The target was a transcriptional regulator of the PadR family, a group of bacterial DNA-binding proteins. Its site spanned neighbouring helices, the adjoining loops and a pair of strands.

Target sequence: MAEQNLGLVAGTLDMLILKTLALEPMHGYGIALRIEQMSQGVFKVNAGSLLPALGRLERQGVLKAEWGATENNRRAKYYSLTRTGKTKLQAEAREWERQISAIARILEA

Starting design, a 76-residue minibinder: SEEYTEYIREEISKIFSGLSEDAQRFLYDFLKEYIDSDDVDNEEKVEDGQDFFAEVLSDEDFNRILELYRRLKRNQ

A model of the two together, with the target as the first chain:
Amino acid sequence: MAEQNLGLVAGTLDMLILKTLALEPMHGYGIALRIEQMSQGVFKVNAGSLLPALGRLERQGVLKAEWGATENNRRAKYYSLTRTGKTKLQAEAREWERQISAIARILEA
Amino acid sequence: SEEYTEYIREEISKIFSGLSEDAQRFLYDFLKEYIDSDDVDNEEKVEDGQDFFAEVLSDEDFNRILELYRRLKRNQ
């Protein structure tokens, strides 16, 4: 059973991105690191999955991007949640809580 | 040739050695999974990589590693 498949159920990556950005605006590399840190390594994120997701979410108006400076004083594209993005995060979090609870009940049956 | 391929690998390694372990993994995955896809010559993907790695690589070093990687792939 592949850990990637277990950790990236459909829509999971989007929700993880939104949750990360709810904490603070971040550039793409930072988002990837934060997802792995917050999940204690359970979710492994690569650029091939993350970059298309960021682009899609930006086009949907869920994220917006602004130029900012990195720790090394280089320009990087920083993402932040829009109002639509915050609403989407709240809805996704509620649905995930319902699904996680249901799965837990089944596993304990 | 194997001598030319080894030279390319050594040049790639010089850039990688300046990166943290996490940055190395992300860059390796980016090359193998994002650049190596059917859209290898997609300028948008190149710009995405420059932005993504801006914290850890200059645009110059990023462009250099892309060129070296493409040469490595052509010689295999």

All structures and changes in binding described here were computed by a predictive model, and none was measured.

In the starting complex, the binder's second helix laid F26 against target Y29, A32 and L33, while binder R25 formed a salt bridge with target E36. Its third helix set F52 among target G28, Y29, L50 and L51, and the following loop reached toward the target's strands. This design was the first lead, and each mutant was made from, and compared with, the current lead.

## Mutant 1: S58F

The S58F mutant scored level with the current lead. Binder S58, in the loop after the third helix, had only grazed target R74, whereas the phenylalanine rested against it. Aromatic rings can stack well on arginine, but this added contact brought no predicted gain, and the swap was not kept.

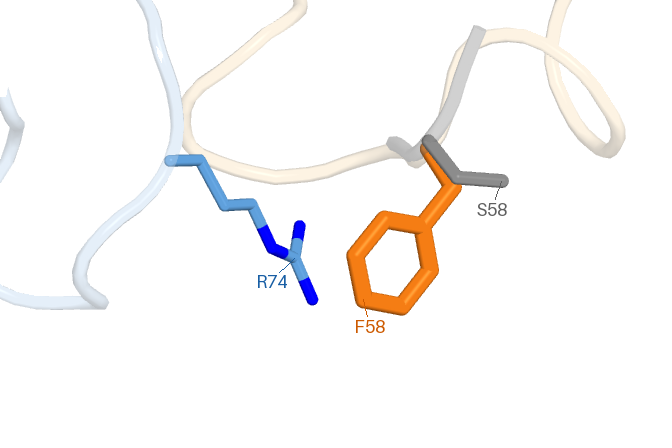
Binder swap S58F beside target R74, with the old side chain in gray, the new one in orange and the target in blue. The close-ups each come from a single predicted structure, whose polar contacts are dashed; the text follows the consensus of the predictions, so the two can differ.

## Mutant 2: A54S

A54S left the ranking essentially unchanged and was set aside. At the end of the binder's third helix, A54 had made a backbone hydrogen bond to target R74. Serine bonded to the backbone of target R75 instead, and binder E55 lost its backbone bond to target N72, suggesting a reshuffling of polar contacts with little net effect.

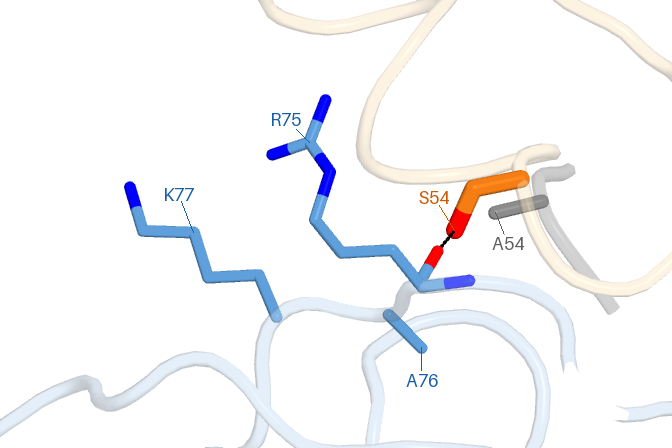
Binder swap A54S with target R75, A76 and K77.

## Mutant 3: E33R+E55Q

E33R+E55Q ranked alongside the current lead without replacing it. In the second helix, binder E33 had hydrogen-bonded to target N46, which arginine scarcely reached. At loop position 55, glutamine still lay against target H27 and T70. It removed a like-charge pairing with target E71 but gave up hydrogen bonds to target H27, N72 and R74, so gains and losses may have cancelled.

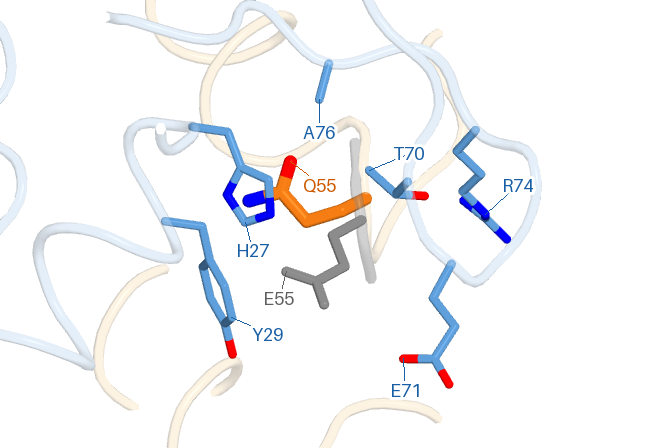
Binder swap E55Q with target H27, T70, E71 and R74.

## Mutant 4: S20V+A54M

S20V+A54M was a comparable predicted binder, and the lead stood. Binder loop position 20 only brushed target Y29 with either side chain. Methionine at 54 kept the backbone bond to target R74 and added packing against target H27 and A76. Some polar contacts shifted elsewhere, but the larger hydrophobic side chains yielded no overall advantage.

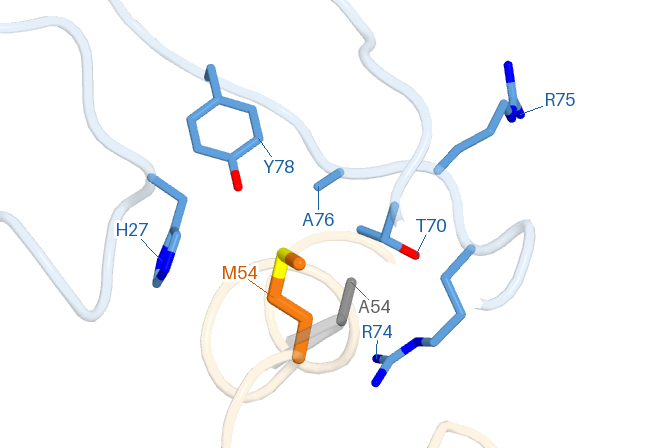
Binder swap A54M with target H27, R74 and A76.

## Mutant 5: Y34K+E55W

Y34K+E55W scored below the current lead and was dropped. Binder Y34, in the second helix, had rested on target G48, and binder E55 had sat against target H27 and T70. The mutant could not be placed with confidence, leaving its contacts unknown. Tryptophan may have been too bulky for the loop, although its effect could not be separated from that of the lysine.

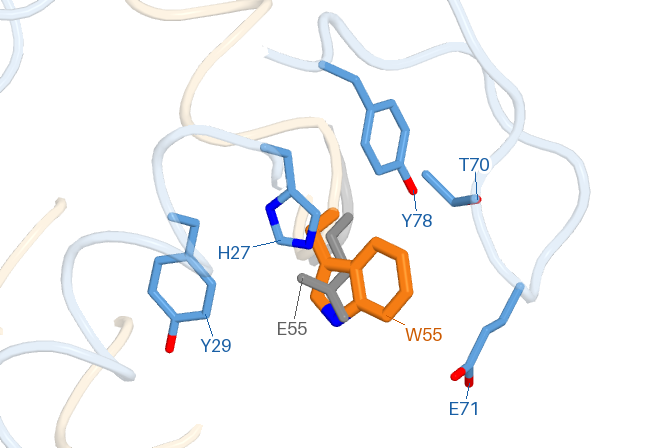
Binder swap E55W with target H27, Y29, T70 and E71.

## Mutant 6: D51P

With D51P, the design ranked about as before, and the swap was not retained. Binder D51, in the third helix, had contacted target W67 and K77. Proline kept only the W67 contact, while binder F26 gained contacts with target V45 and N46. The aspartate thus appeared dispensable, even when replaced by a residue that often strains helices.

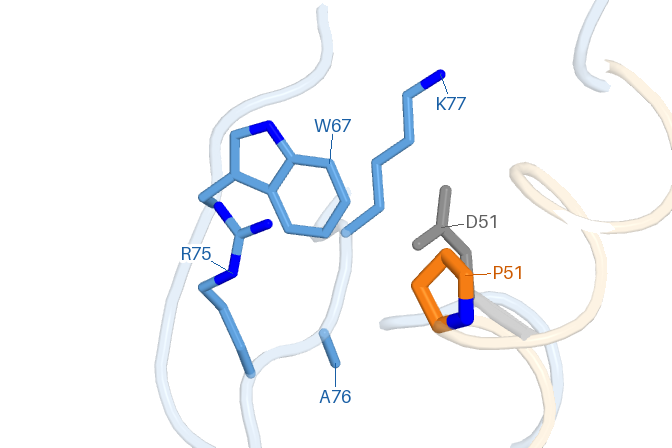
Binder swap D51P with target W67 and K77.

## Mutant 7: A23E+D48N

A23E+D48N was a poorer predicted binder and was discarded. Binder A23, in the second helix, had nestled against target Y29 and made a backbone hydrogen bond to it, while binder D48, in the third, had touched target L51. No reliable arrangement emerged for the mutant. A longer, charged side chain may have crowded the tyrosine, but neither swap was tested alone.

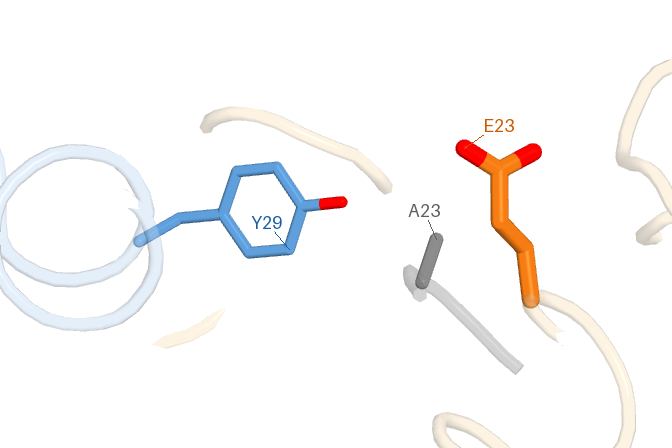
Binder swap A23E near target Y29, with the mutant superimposed on the earlier design's pose.

## Mutant 8: E55L

On its own, E55L ranked worse than the current lead, which stayed in place. Leucine could not reproduce the glutamate's side-chain hydrogen bond to target H27, and the binder's position became uncertain. Glutamine had lost that bond without an evident penalty, so the likelier difficulty was leucine's branched, nonpolar bulk in this fairly polar corner of the site.

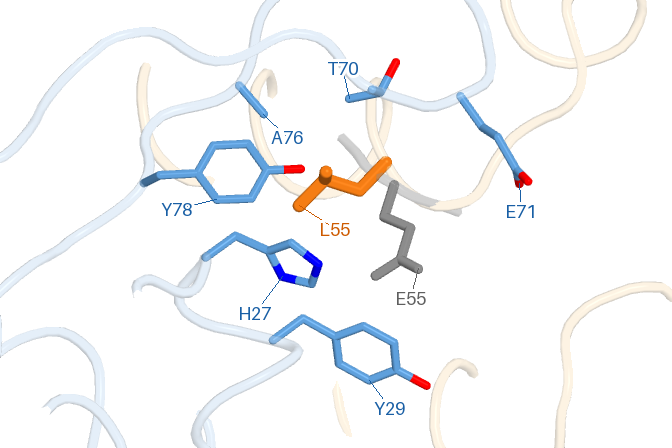
Binder swap E55L with target H27, Y29, T70 and E71.

## Mutant 9: E55T

E55T scored on a par with the current lead and was not adopted. Like glutamine, threonine stayed against target H27 and T70 while shedding both the glutamate's hydrogen bonds and its unfavorable charge near target E71. Binder position 55 evidently required neither a negative charge nor a long side chain.

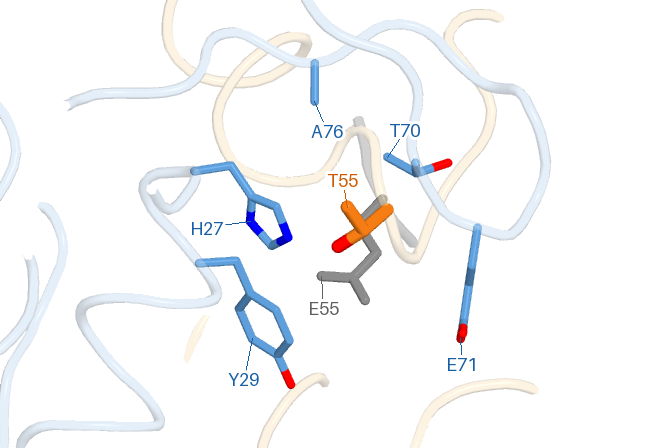
Binder swap E55T with target H27, T70 and E71.

## Mutant 10: R25A

The single swap R25A scored below the current lead and was rejected. Binder R25 had paired with target E36, albeit close to the like-charged target K44. Alanine could form no such salt bridge, and the model no longer settled on a trustworthy complex. This suggested that the arginine helped to position the second helix, at least with its neighbours unchanged.

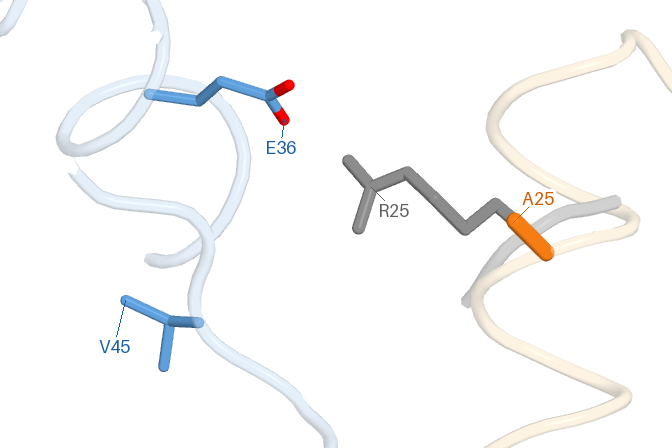
Binder swap R25A with target E36 and V45.

## Mutant 11: A23G+Y34R

A23G+Y34R ranked neither better nor worse, leaving the lead as it was. Glycine preserved the backbone hydrogen bond to target Y29 but not the alanine's packing. Arginine found no stable partner where the tyrosine had met target G48. Binder F52 also lost touch with target L50, and binder A54 with target R74. None of these lost contacts seemed essential.

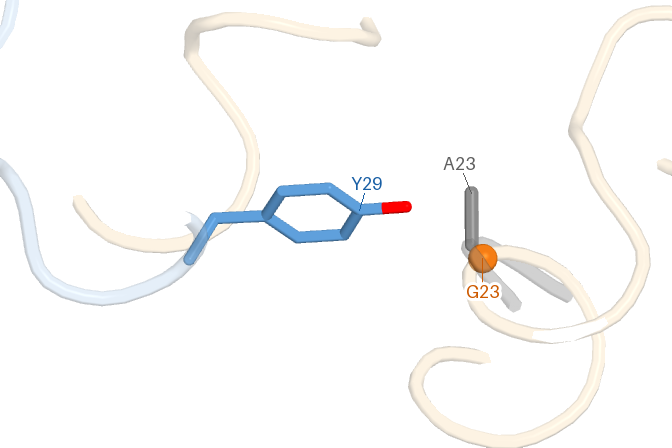
Binder swap A23G beside target Y29.

## Mutant 12: F52Y

F52Y gave an equivalent predicted binder and was not carried forward. Tyrosine retained the phenylalanine's contacts with target G28, Y29, L50 and L51, reached target A47, and made a backbone-to-backbone hydrogen bond with target Y29. Binder E55 meanwhile lost its bond to target N72. The pocket apparently had room for a hydroxyl without rewarding it.

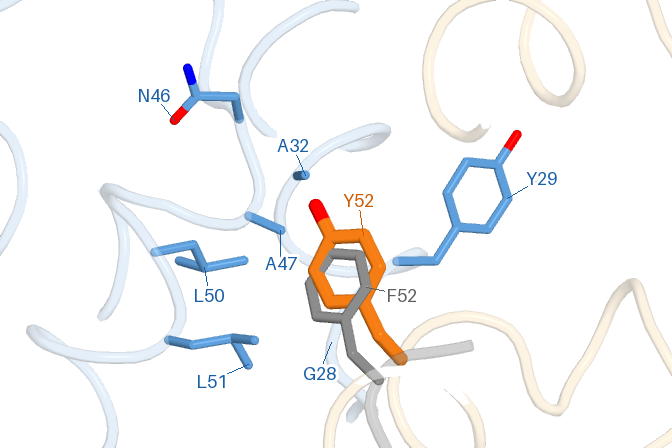
Binder swap F52Y among target G28, Y29, A47, L50 and L51.

## Mutant 13: R25Y+A54Q

R25Y+A54Q ranked worse and was abandoned. Binder R25 had supplied the salt bridge to target E36, and binder A54 a backbone bond to target R74, but the new contacts could not be assigned reliably. Since position 54 had accepted serine and methionine, losing the arginine was the more plausible cause, though the glutamine could have contributed.

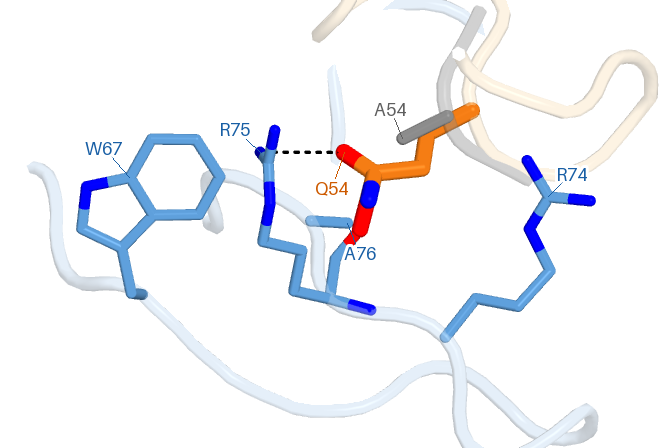
Binder swap A54Q with target W67, R74, R75 and A76.

## Mutant 14: R25Q+F30Y

R25Q+F30Y scored about the same as the current lead, which was retained. Glutamine made no lasting target contact in place of the salt bridge. Further along the second helix, the ring at position 30 moved from target A47 to L51, and binder F26 left target L33 for V45, N46 and A47. The salt bridge was therefore not indispensable: either this repacking compensated, or glutamine was a milder replacement than alanine or tyrosine.

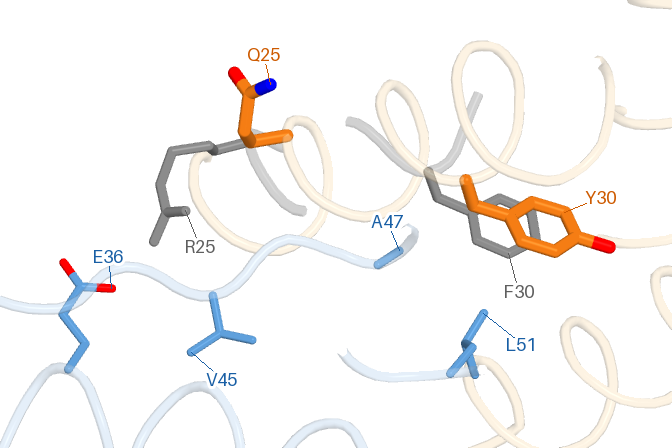
Binder swaps R25Q+F30Y with target E36, V45, A47 and L51.

## Mutant 15: F52I+A54Y

F52I+A54Y made a poorer predicted binder and went no further. Isoleucine removed the flat ring that had lain among target G28, Y29, L50 and L51, while tyrosine added bulk where alanine had bonded to target R74. The resulting complex was too uncertain to interpret, and either a badly filled pocket or crowding near the strands could have been responsible.

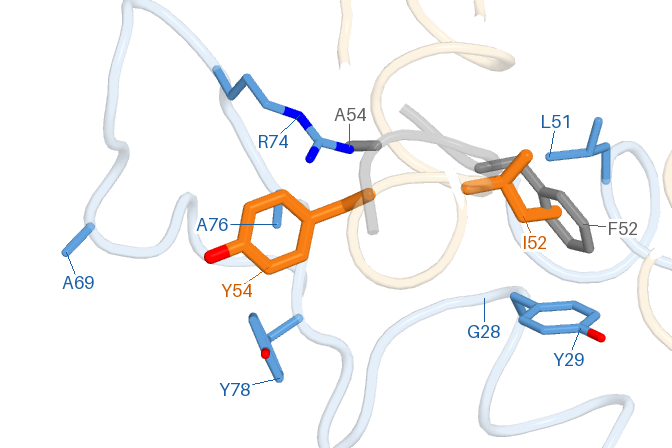
Binder swaps F52I+A54Y with target G28, Y29, L51, R74 and A76.

## Mutant 16: E55P

E55P scored above the current lead and took its place. The glutamate had hydrogen-bonded to target H27, N72 and R74 but sat near the negative target E71. Proline instead lay against the rings of target H27 and Y29. Removing the charge had not sufficed with glutamine or threonine, and leucine had ranked worse, so the benefit probably came from proline's compact shape or its stiffening of the binder loop.

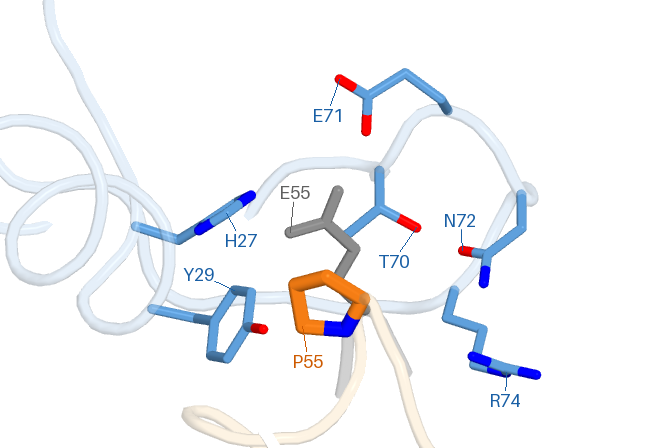
Binder swap E55P with target H27, Y29, T70 and E71.

## Mutant 17: F26V+F52W

Added to the E55P lead, F26V+F52W ranked far worse and was not kept. Binder F26 had covered target Y29, A32, L33 and E36, and binder F52 had met target G28, Y29, L50 and L51. With one side chain shrunk and the other enlarged, no dependable binding mode was predicted. The hydrophobic centre of the interface was probably disrupted, though each swap's share remained unknown.

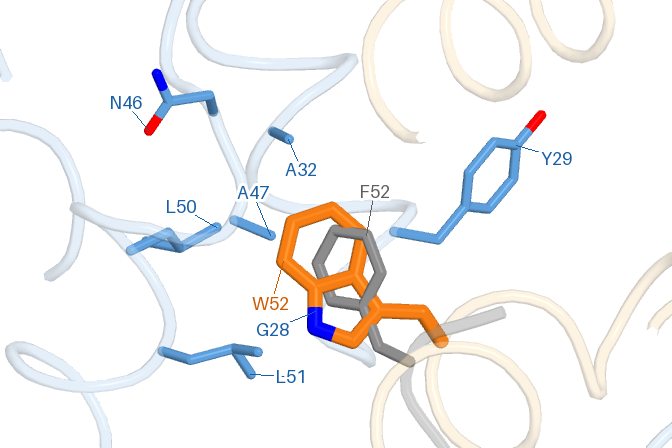
Binder swap F52W among target G28, Y29, L50 and L51.

## Mutant 18: E33S+D51S

E33S+D51S, also made on the E55P design, scored far above the current lead and replaced it. In that lead, binder D51 had touched only target W67, whereas serine kept this contact and hydrogen-bonded to the backbone of target K77. Binder position 33 remained marginal, skimming target G48 before and target N46 and G48 afterwards. Binder E47 gained a contact with target W67, and binder F30 lost one with target A47. A short hydroxyl side chain suits an exposed strand backbone and offered a plausible explanation, but neither swap was isolated.

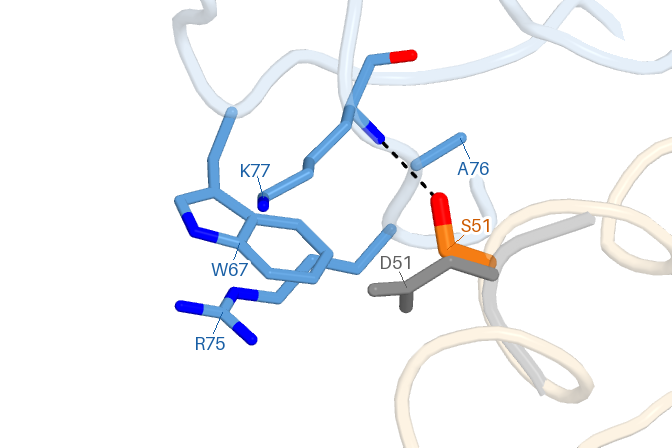
Binder swap D51S with target W67, R75, A76 and K77.

## The resulting design and the target's preferences

The best design carried E33S+D51S+E55P and ranked far better than the start, with a confidently predicted interface.

Final sequence: SEEYTEYIREEISKIFSGLSEDAQRFLYDFLKSYIDSDDVDNEEKVEDGQSFFAPVLSDEDFNRILELYRRLKRNQ

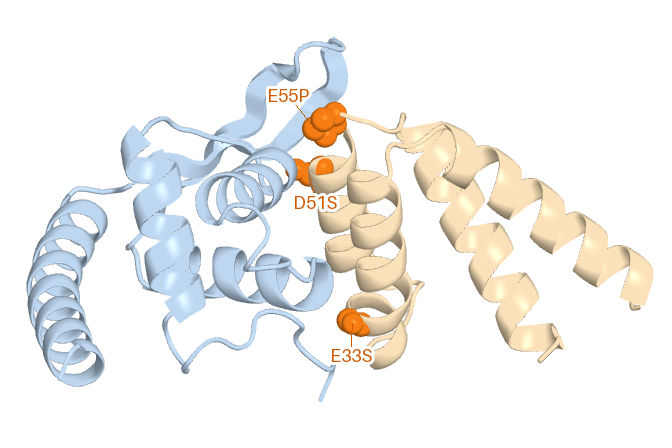
The whole final complex, with the target in pale blue, the binder in pale orange and the side chains changed by E33S+D51S+E55P as orange spheres.

The predictions favored an aromatic core, with binder F26 lying across target Y29, A32 and L33, and binder F52 seated among target G28, Y29, A47, L50 and L51. Tyrosine served equally at binder position 52. Binder A23 and V56 completed the packing around target Y29, and binder F30 and Y34 covered target L51. Around this core, the preferred design had arginine at 25 facing target E36, a compact proline at 55 against target H27 and Y29, and serine at 51 bonded to the backbone of target K77, the last supported only in combination with serine at 33.

The predictions disfavored alanine at binder position 25, leucine at 55 and, most strongly, resizing both core phenylalanines through F26V+F52W. Tryptophan at 55, isoleucine at 52, tyrosine at 25 and glutamate at 23 also warranted caution, although each was seen only with a second swap. Extra packing from binder positions 54 and 58 brought no predicted advantage. Overall, the modelled site favored an intact aromatic centre, with small, closely fitting side chains at binder positions 51 and 55 beside the target's strands.